Antibody design against ribonuclease P protein component

The target is the ribonuclease P protein component from Katanobacteria: MLPRQYRLTDDYDYRRVRRLGKIYQTPFFIISFAPSKDPKSIRFGFIVSKKIDKRAVIRNRVTRLMREMVSLSINNIPLGFDFVFIAKARMLNADLSLIKSAFSSFLTSFR

The starting antibody Fv, numbered sequentially along its heavy chain (HC) and light chain (LC), is: VH: QVQLKESGPGILQPSQTLSLTCSFSGFPSSYYMLFVSWIRQPSGKGLEWLAHIDLGNKKYYNPSLKSRLKISKDTSNNQVFLKITSVDTADTATYYCVQQFLHYWGQGTSVTVSS VL: DIVLTQSPGSLAVSLGQRATISCRASESLYGLDFNRLHWYQQKPGQPPKLLIYRDDFRQSGIPDRFSGSGSRTDFTLTINPVEADDVATYYCQQDKKNTWTFGAGTKLEIK

The predicted pose of the binder on its target:
């Protein structure tokens, strides 16, 4: 479960991160990230388009899977950034271990 | 106050290696050193991109200069470096470092290659 | 490399009138939902200053008399009305590819 303090909730922040952010590609999702206004914070947003699946139940399952991935990795994530995850079609067939491995590769690139 | 500052030799002779340093101060974290570009500008002329250092220590170079360029970083000292080997008078320019996220430019350091 | 062709090379405009600067790319700059074209202002003895990013988004602190427009290969910076403080050289720049390129610049003068 991802606590509310770690969630991007404002449309402005989603747009800012997507427009100003750097991009990292994985097989399951795109990670867009940009500096936070608060250097001691990290926040996460998730986008699952209707192009991935028209059914809201399925899109919500994909969102929850990505939130769990982030929650399990939270202590390894660099402070001072906002992140937006944009799901790809392969998320429909993904499990937590696969996407966590892809996310770990991303986190290693910050070393 | 957040600053990028370039430093270099000022004057050097043909065939020498130009070494440039970009120093960061006042930034909230060392992660800002991960996304730096080098740009140069001859006096009265346009801007030329030289190199990037990016996420995962990925490095990108201007293809026309690639054999002469080396970018590197020292995150513990908040510095990014550029070397240009075998300089000649065409390398005379102001050299800038740029933070890619914020589009912040240093003030530039003037380099003259004098024969 | 993507070649950026700016026109005109220089122009002189009366105070209060409109200045238009063109930038044409050798290939489409559209990628990841945005045109990857930026505009910089440079005054003598100073580093370049970002005015417009992603073709039409004004950087914070830039007056709304500066605007960007265009699509894919053809882009325009408009300054309206021109003020004395706008005397500078203007550059377009692309980051569609990792190899950044700049236009040759357009020098703006007051008549």
């Amino acid at each position: 479960m991802l606590p509310r303090q770690y969630r991007l909730t404002d449309d402005y922040d989603y747009r800012r991160v997507r427009r100003l952010g750097k991009i990292y590609q994985t097989p399951f999702f795109i990670i867009s990230f940009a500096p936070s206004k608060d250097p001691k914070s990290i926040r996460f947003g998730f986008i699952v388009s209707k192009k991935i699946d028209k059914r809201a139940v399925i899109r919500n399952r994909v969102t929850r899977l990505m939130r769990e991935m982030v929650s399990l990795s939270i202590n390894n994530i660099p402070l001072g950034f906002d992140f937006v995850f944009i799901a790809k079609a392969r998320m429909l067939n993904a499990d937590l271990s696969l996407i966590k491995s892809a996310f770990s590769s991303f986190l290693t690139s910050f070393r | 106050q957040v600053q990028l500052k370039e430093s270099g030799p000022g004057i050097l002779q043909p065939s020498q290696t130009l070494s440039l340093t970009c120093s960061f101060s006042g930034f909230p974290s060392s992660y800002y050193m991960l996304f730096v570009s080098w740009i140069r500008q001859p006096s009265g002329k346009g801007l030329e991109w030289l190199a990037h250092i990016d996420l995962g220590n990925k490095k990108y170079y201007n293809p026309s200069l690639k054999s002469r360029l080396k970018i590197s970083k020292d995150t513990s000292n908040n510095q990014v470096f550029l070397k240009i080997t075998s300089v000649d008078t065409a390398d005379t320019a102001t050299y800038y470092c740029v933070q890619q996220f914020l589009h912040y430019w240093g003030q530039g350091t003037s380099v003259t290659v004098s024969s | 490399d993507i070649v950026l062709t700016q026109s005109p090379g220089s122009l002189a405009v009366s105070l209060g009138q409109r200045a238009t600067i063109s930038c044409r790319a050798s290939e489409s700059l559209y990628g990841l939902d945005f045109n990857r074209l930026h505009w910089y202002q440079q005054k003598p003895g100073q580093p370049p200053k970002l005015l417009i990013y992603r073709d039409d988004f004004r950087q914070s602190g830039i007056p709304d008399r500066f605007s960007g427009s265009g699509s894919r290969t053809d882009f325009t910076l408009t300054i309206n009305p021109v003020e004395a403080d706008d005397v500078a050289t203007y550059y377009c720049q692309q980051d569609k590819k990792n190899t950044w390129t700049f236009g040759a610049g357009t020098k703006l003068e007051i008549k």

All structures and binding effects here come from computation, not measurement.

1. HC S29R/L55H/L102Y lowers predicted affinity relative to the starting design, our first parent. HC Leu55, in CDR-H2, originally rests against target Phe33, Phe106, Ser109 and Phe110, while the other two positions make no steady contact. Polar histidine may suit that aromatic patch poorly, but the variant has no reliable pose to inspect.

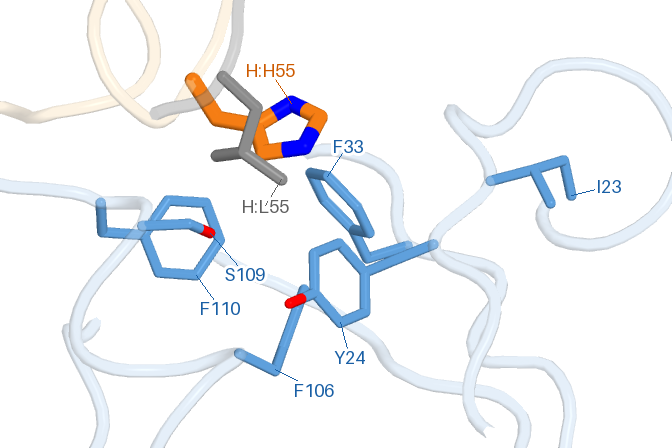
HC L55H beside target Phe33, Phe106 and Phe110, with the old side chain gray, the new one orange and target residues blue. Only one of the repeated predictions is pictured each time, with dashes for its possible hydrogen bonds; the discussion ignores those that don't recur across predictions.

2. After HC Y32R/F101V with LC F57V, the modelled interface is much less stable, and its geometry is uncertain. In the parent, HC Tyr32 touches target Pro35, HC Phe101 spans target Gly21, Lys22, Phe33 to Pro35 and Phe81, and LC Phe57 meets target Arg19. Losing all these rings probably costs packing.

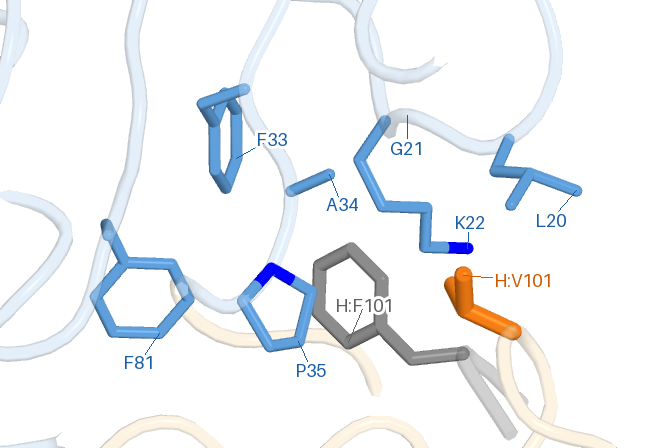
HC F101V laid onto the parent's pose, near target Lys22, Phe33 and Phe81.

3. HC F35Y/D54N/G56A is predicted to reduce affinity sharply, leaving no trustworthy pose. The substitutions add a hydroxyl to a ring lying against target Lys22 and Phe33, neutralize a salt-bridge partner of that lysine, and enlarge a glycine whose backbone hydrogen-bonds to target Ser109. Any of them could be responsible.

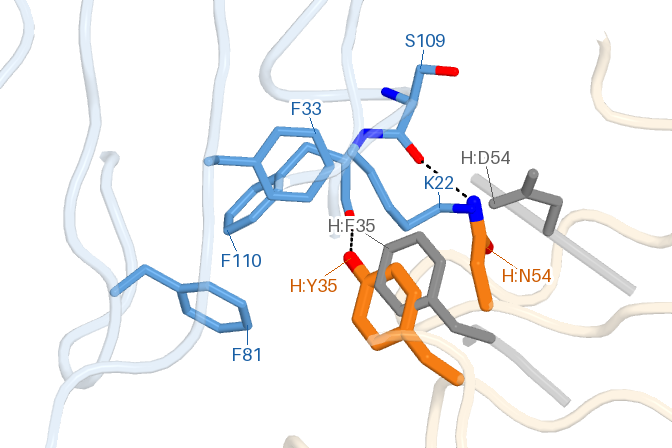
HC F35Y/D54N near target Lys22, Phe33 and Phe110.

4. For HC L34Y/F35S with LC D33E, predicted affinity is severely compromised. The parent's HC Leu34 contacts target Phe110, and its LC Asp33 pairs with target Arg18. Glutamate keeps the charge, whereas tyrosine might crowd the interface and serine removes the HC Phe35 ring. Without a dependable pose, these remain conjectures.

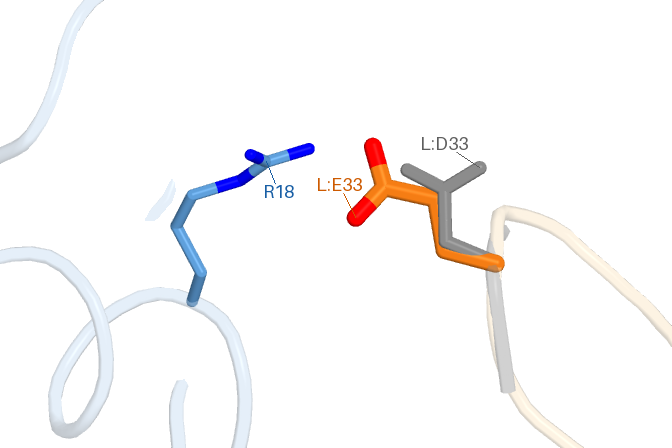
LC D33E laid onto the parent's pose, beside target Arg18.

5. The HC Y31F/D54E/G56K variant is expected to bind far less avidly than the parent. HC Tyr31 normally sits against target Pro78, Phe81 and Phe110. It loses only a hydroxyl, but the acid facing target Lys22 also lengthens and HC Gly56 gains a long, charged side chain. No convincing pose emerges to separate these effects.

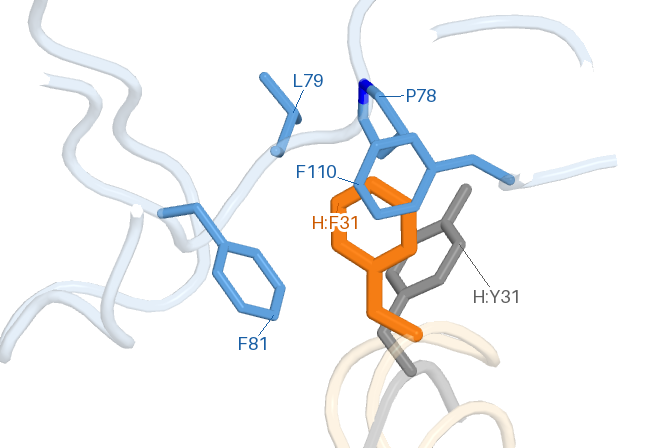
HC Y31F near target Pro78, Phe81 and Phe110.

6. HC L55F with LC Y53F/F57I lowers predicted affinity and yields no settled pose. In the parent, LC Tyr53 and Phe57 cover Leu20 and Arg19 on a target helix. All the replacements are hydrophobic, which suggests that shape matters as well as nonpolar character.

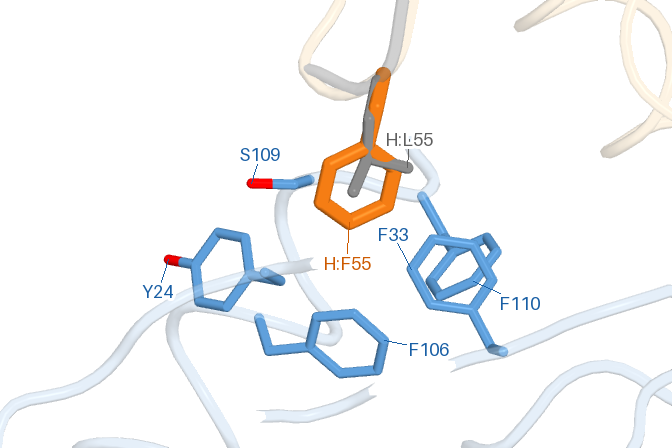
HC L55F among target Tyr24, Phe33, Phe106 and Phe110.

7. With HC S29R/L102Y and LC Q59L, the modelled interface is more stable, and this variant becomes the parent. None of these positions previously held a steady contact. Now HC Arg29 reaches target Leu79, and LC Leu59 grazes target Leu20. HC Tyr102 packs against target Leu20 and Pro35 and hydrogen-bonds to Arg16 and the Pro35 backbone. Nearby, HC Tyr31 gains a hydrogen bond to the target Leu79 backbone. The broader footprint probably helps. Round 1 shares both HC substitutions, which casts suspicion on its L55H, although LC Q59L also differs.

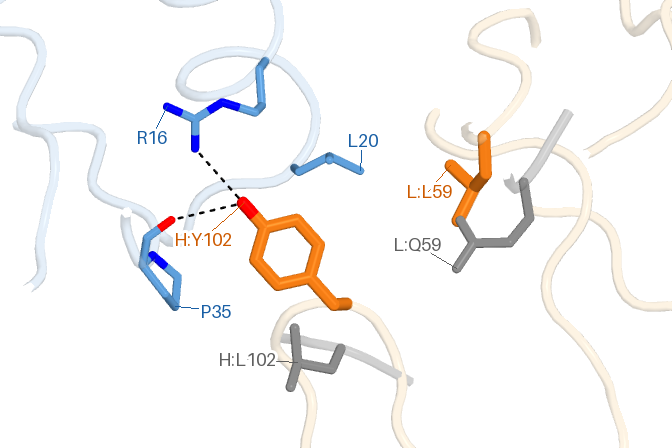
HC L102Y and LC Q59L near target Arg16, Leu20 and Pro35.

8. LC F34I is predicted to roughly preserve affinity, and the parent stays. This CDR-L1 phenylalanine currently lies against target Ile23, while isoleucine only brushes target Arg18 and Arg19. The ring appears dispensable here.

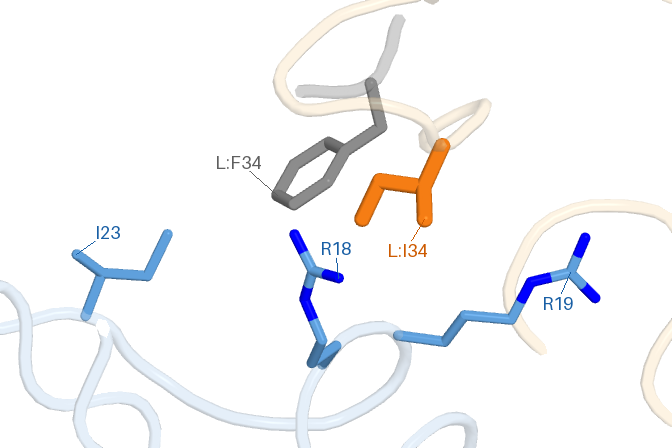
LC F34I near target Arg18, Arg19 and Ile23.

9. For HC F101K, predicted affinity is badly compromised, and no reliable pose remains. This lone substitution isolates the CDR-H3 ring that covers target Lys22, Phe33 to Pro35 and Phe81. Lysine likely fails because it cannot supply that flat nonpolar surface and brings a positive charge near target Lys22.

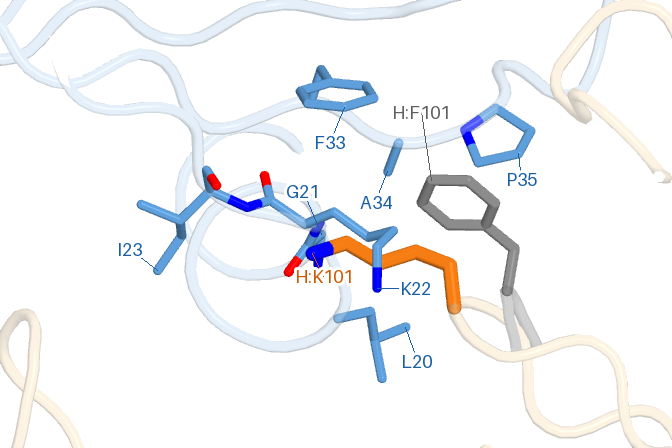
HC F101K laid onto the parent's pose, near target Lys22, Phe33 and Pro35.

10. The HC R29N/L55F/Y102L variant is expected to bind less avidly than the parent. HC Asn29 hydrogen-bonds to the target Leu79 backbone, while HC Tyr31 loses its bond there. HC Phe55 keeps leucine's partners and adds target Phe106, but HC Leu102 holds none of tyrosine's contacts. That loss is a plausible cause, though it is not isolated.

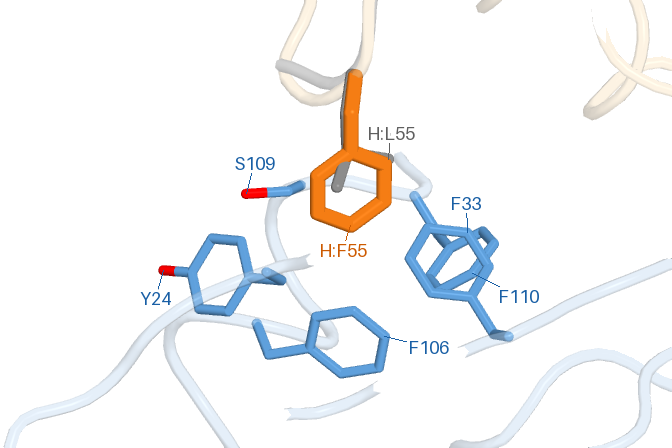
HC L55F beside target Tyr24, Phe33, Phe106 and Phe110.

11. HC Y31F/L55F/G56K lowers predicted affinity. Lacking a hydroxyl, HC Phe31 gives up the bond to the target Leu79 backbone. HC Phe55 loses target Phe33 and Phe110, and HC Lys56 touches target Tyr24 in place of glycine's backbone bond to Ser109. Since HC Phe55 keeps those aromatic partners in round 10, the accompanying substitutions may be displacing it.

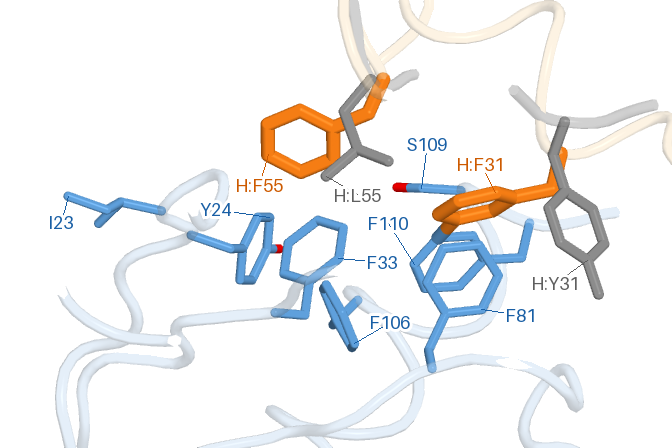
HC Y31F/L55F near target Tyr24, Phe33, Phe81 and Phe110.

12. After HC G56A, the modelled interface is far less stable, with no credible pose. An added methyl group is the only difference. Glycine probably permits the close approach or backbone shape needed to hydrogen-bond with target Ser109, consistent with the setbacks in rounds 3, 5 and 11.

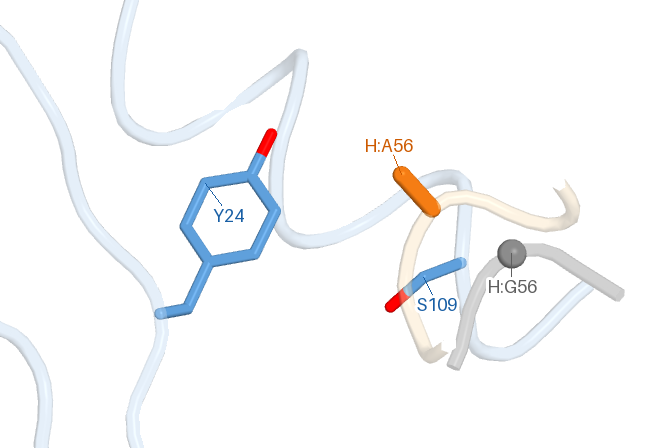
HC G56A near target Tyr24 and Ser109.

13. HC Q100E is predicted to enhance affinity and is carried forward. In CDR-H3, glutamine's hydrogen bond to target Lys22 becomes a salt bridge. Glutamate has nearly the same shape, so the gain most likely comes from its complementary charge.

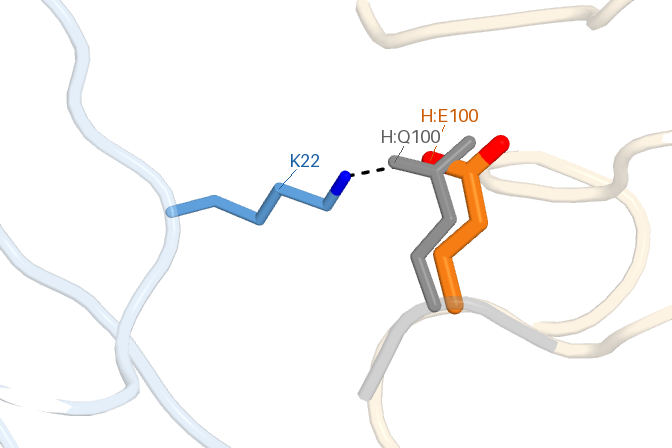
HC Q100E beside target Lys22.

14. For HC L34M with LC R36Y/Y53S, predicted affinity is improved, giving a new parent. HC Met34 keeps leucine's contact with target Phe110. LC Tyr36 packs against target Ile23, where arginine had no steady partner. In the framework, LC Ser53 trades tyrosine's contact with target Leu20 for a hydrogen bond to the Arg19 backbone. The backbone of LC Leu32 also gains a bond to target Arg18. The light chain may fit the helix better, but no single substitution can take the credit.

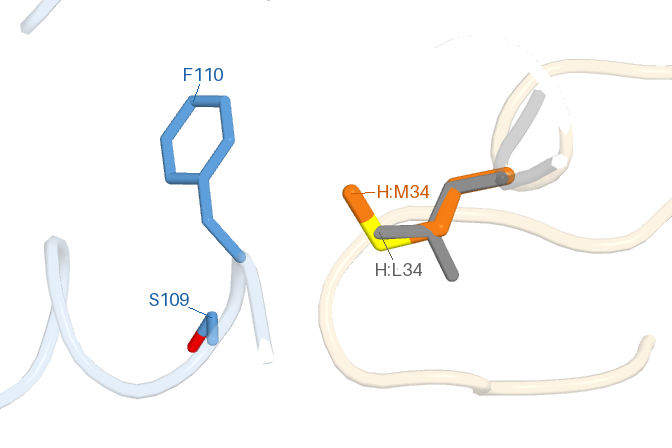
HC L34M near target Ser109 and Phe110.

15. The HC F101K variant of this newer parent is expected to bind far less avidly. The pose shifts, and lysine merely skims target Pro39, abandoning the patch around Phe33 and Phe81. HC Pro28, Leu55 and Glu100 lose packing too. The intervening gains evidently cannot compensate for this ring.

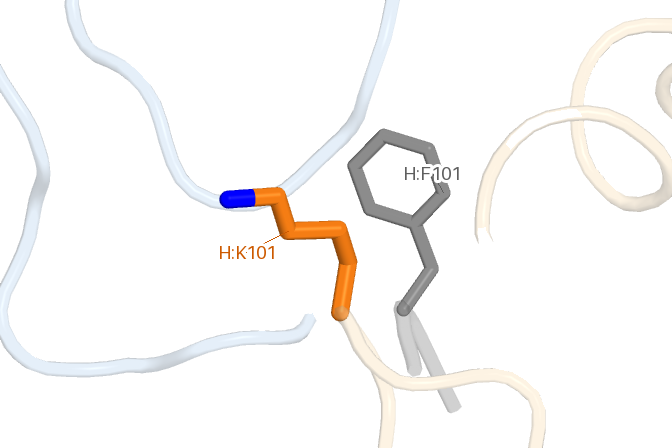
HC F101K, with the old binder laid onto the new pose and no target residue close enough to draw.

16. LC T99L leaves predicted affinity essentially unchanged and is not kept. Neither threonine nor leucine makes steady target contact from this CDR-L3 position, so the extra hydrophobic surface presumably goes unused.

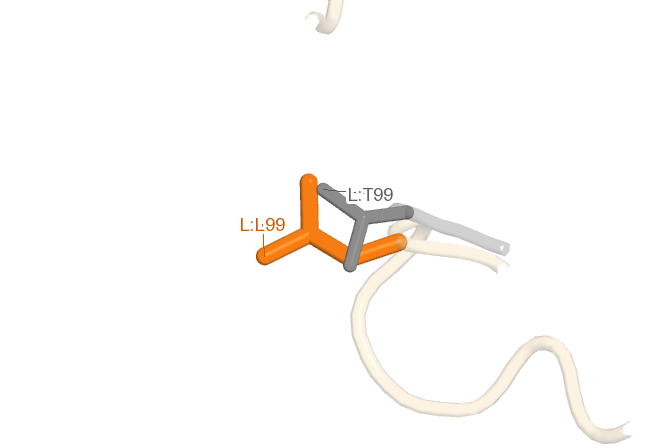
LC T99L, with no target residue close enough to draw.

17. After HC L55H with LC S53Y/T99L, the modelled interface is much less stable. HC His55 keeps target Tyr24 and Ser109 but loses Phe33, Phe106 and Phe110. LC Tyr53 rests on target Arg19 and Leu20, giving up serine's backbone bond, and LC Tyr36 loses target Ile23. LC T99L is neutral alone, so the other two substitutions are the likelier causes.

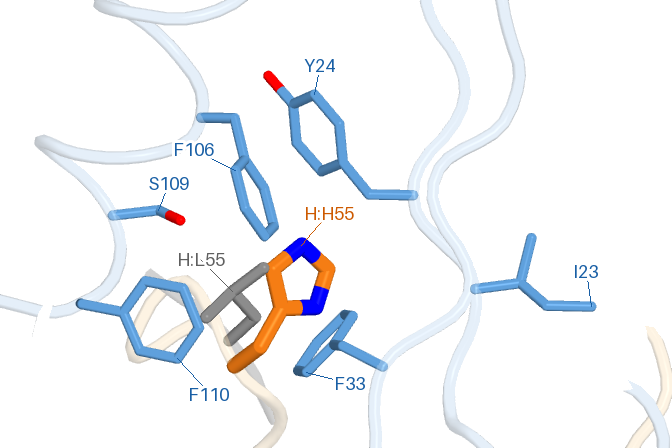
HC L55H near target Tyr24, Phe33, Phe106 and Phe110.

The best design comes from round 14 and carries HC S29R/L34M/Q100E/L102Y with LC R36Y/Y53S/Q59L. It has a confidently modelled interface and is predicted to bind far better than the start: VH: QVQLKESGPGILQPSQTLSLTCSFSGFPRSYYMMFVSWIRQPSGKGLEWLAHIDLGNKKYYNPSLKSRLKISKDTSNNQVFLKITSVDTADTATYYCVQEFYHYWGQGTSVTVSS VL: DIVLTQSPGSLAVSLGQRATISCRASESLYGLDFNYLHWYQQKPGQPPKLLISRDDFRLSGIPDRFSGSGSRTDFTLTINPVEADDVATYYCQQDKKNTWTFGAGTKLEIK

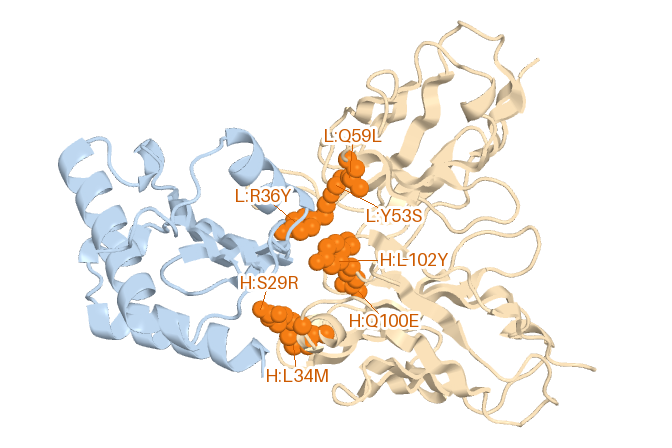
The final complex, with the target pale blue, the binder pale orange and side chains that differ from the start as orange spheres.

The predictions favor a phenylalanine at HC 101 against target Phe33, Pro35 and Phe81, a glycine at HC 56 beside target Ser109, and a glutamate at HC 100 facing target Lys22. Single substitutions support each of these.

With less certainty, since the evidence comes from combinations, they favor leucine at HC 55 and methionine at HC 34 against the target's aromatic patch around Phe110, and rings at HC 31, 32, 35 and 102. On the light chain, they favor tyrosine at LC 36 against target Ile23, serine at LC 53 bonding to the target Arg19 backbone, and phenylalanine at LC 57 along the target's arginine-rich helix.

The changes to avoid, by these predictions, are lysine at HC 101, added bulk at HC 56 and probably histidine or phenylalanine at HC 55.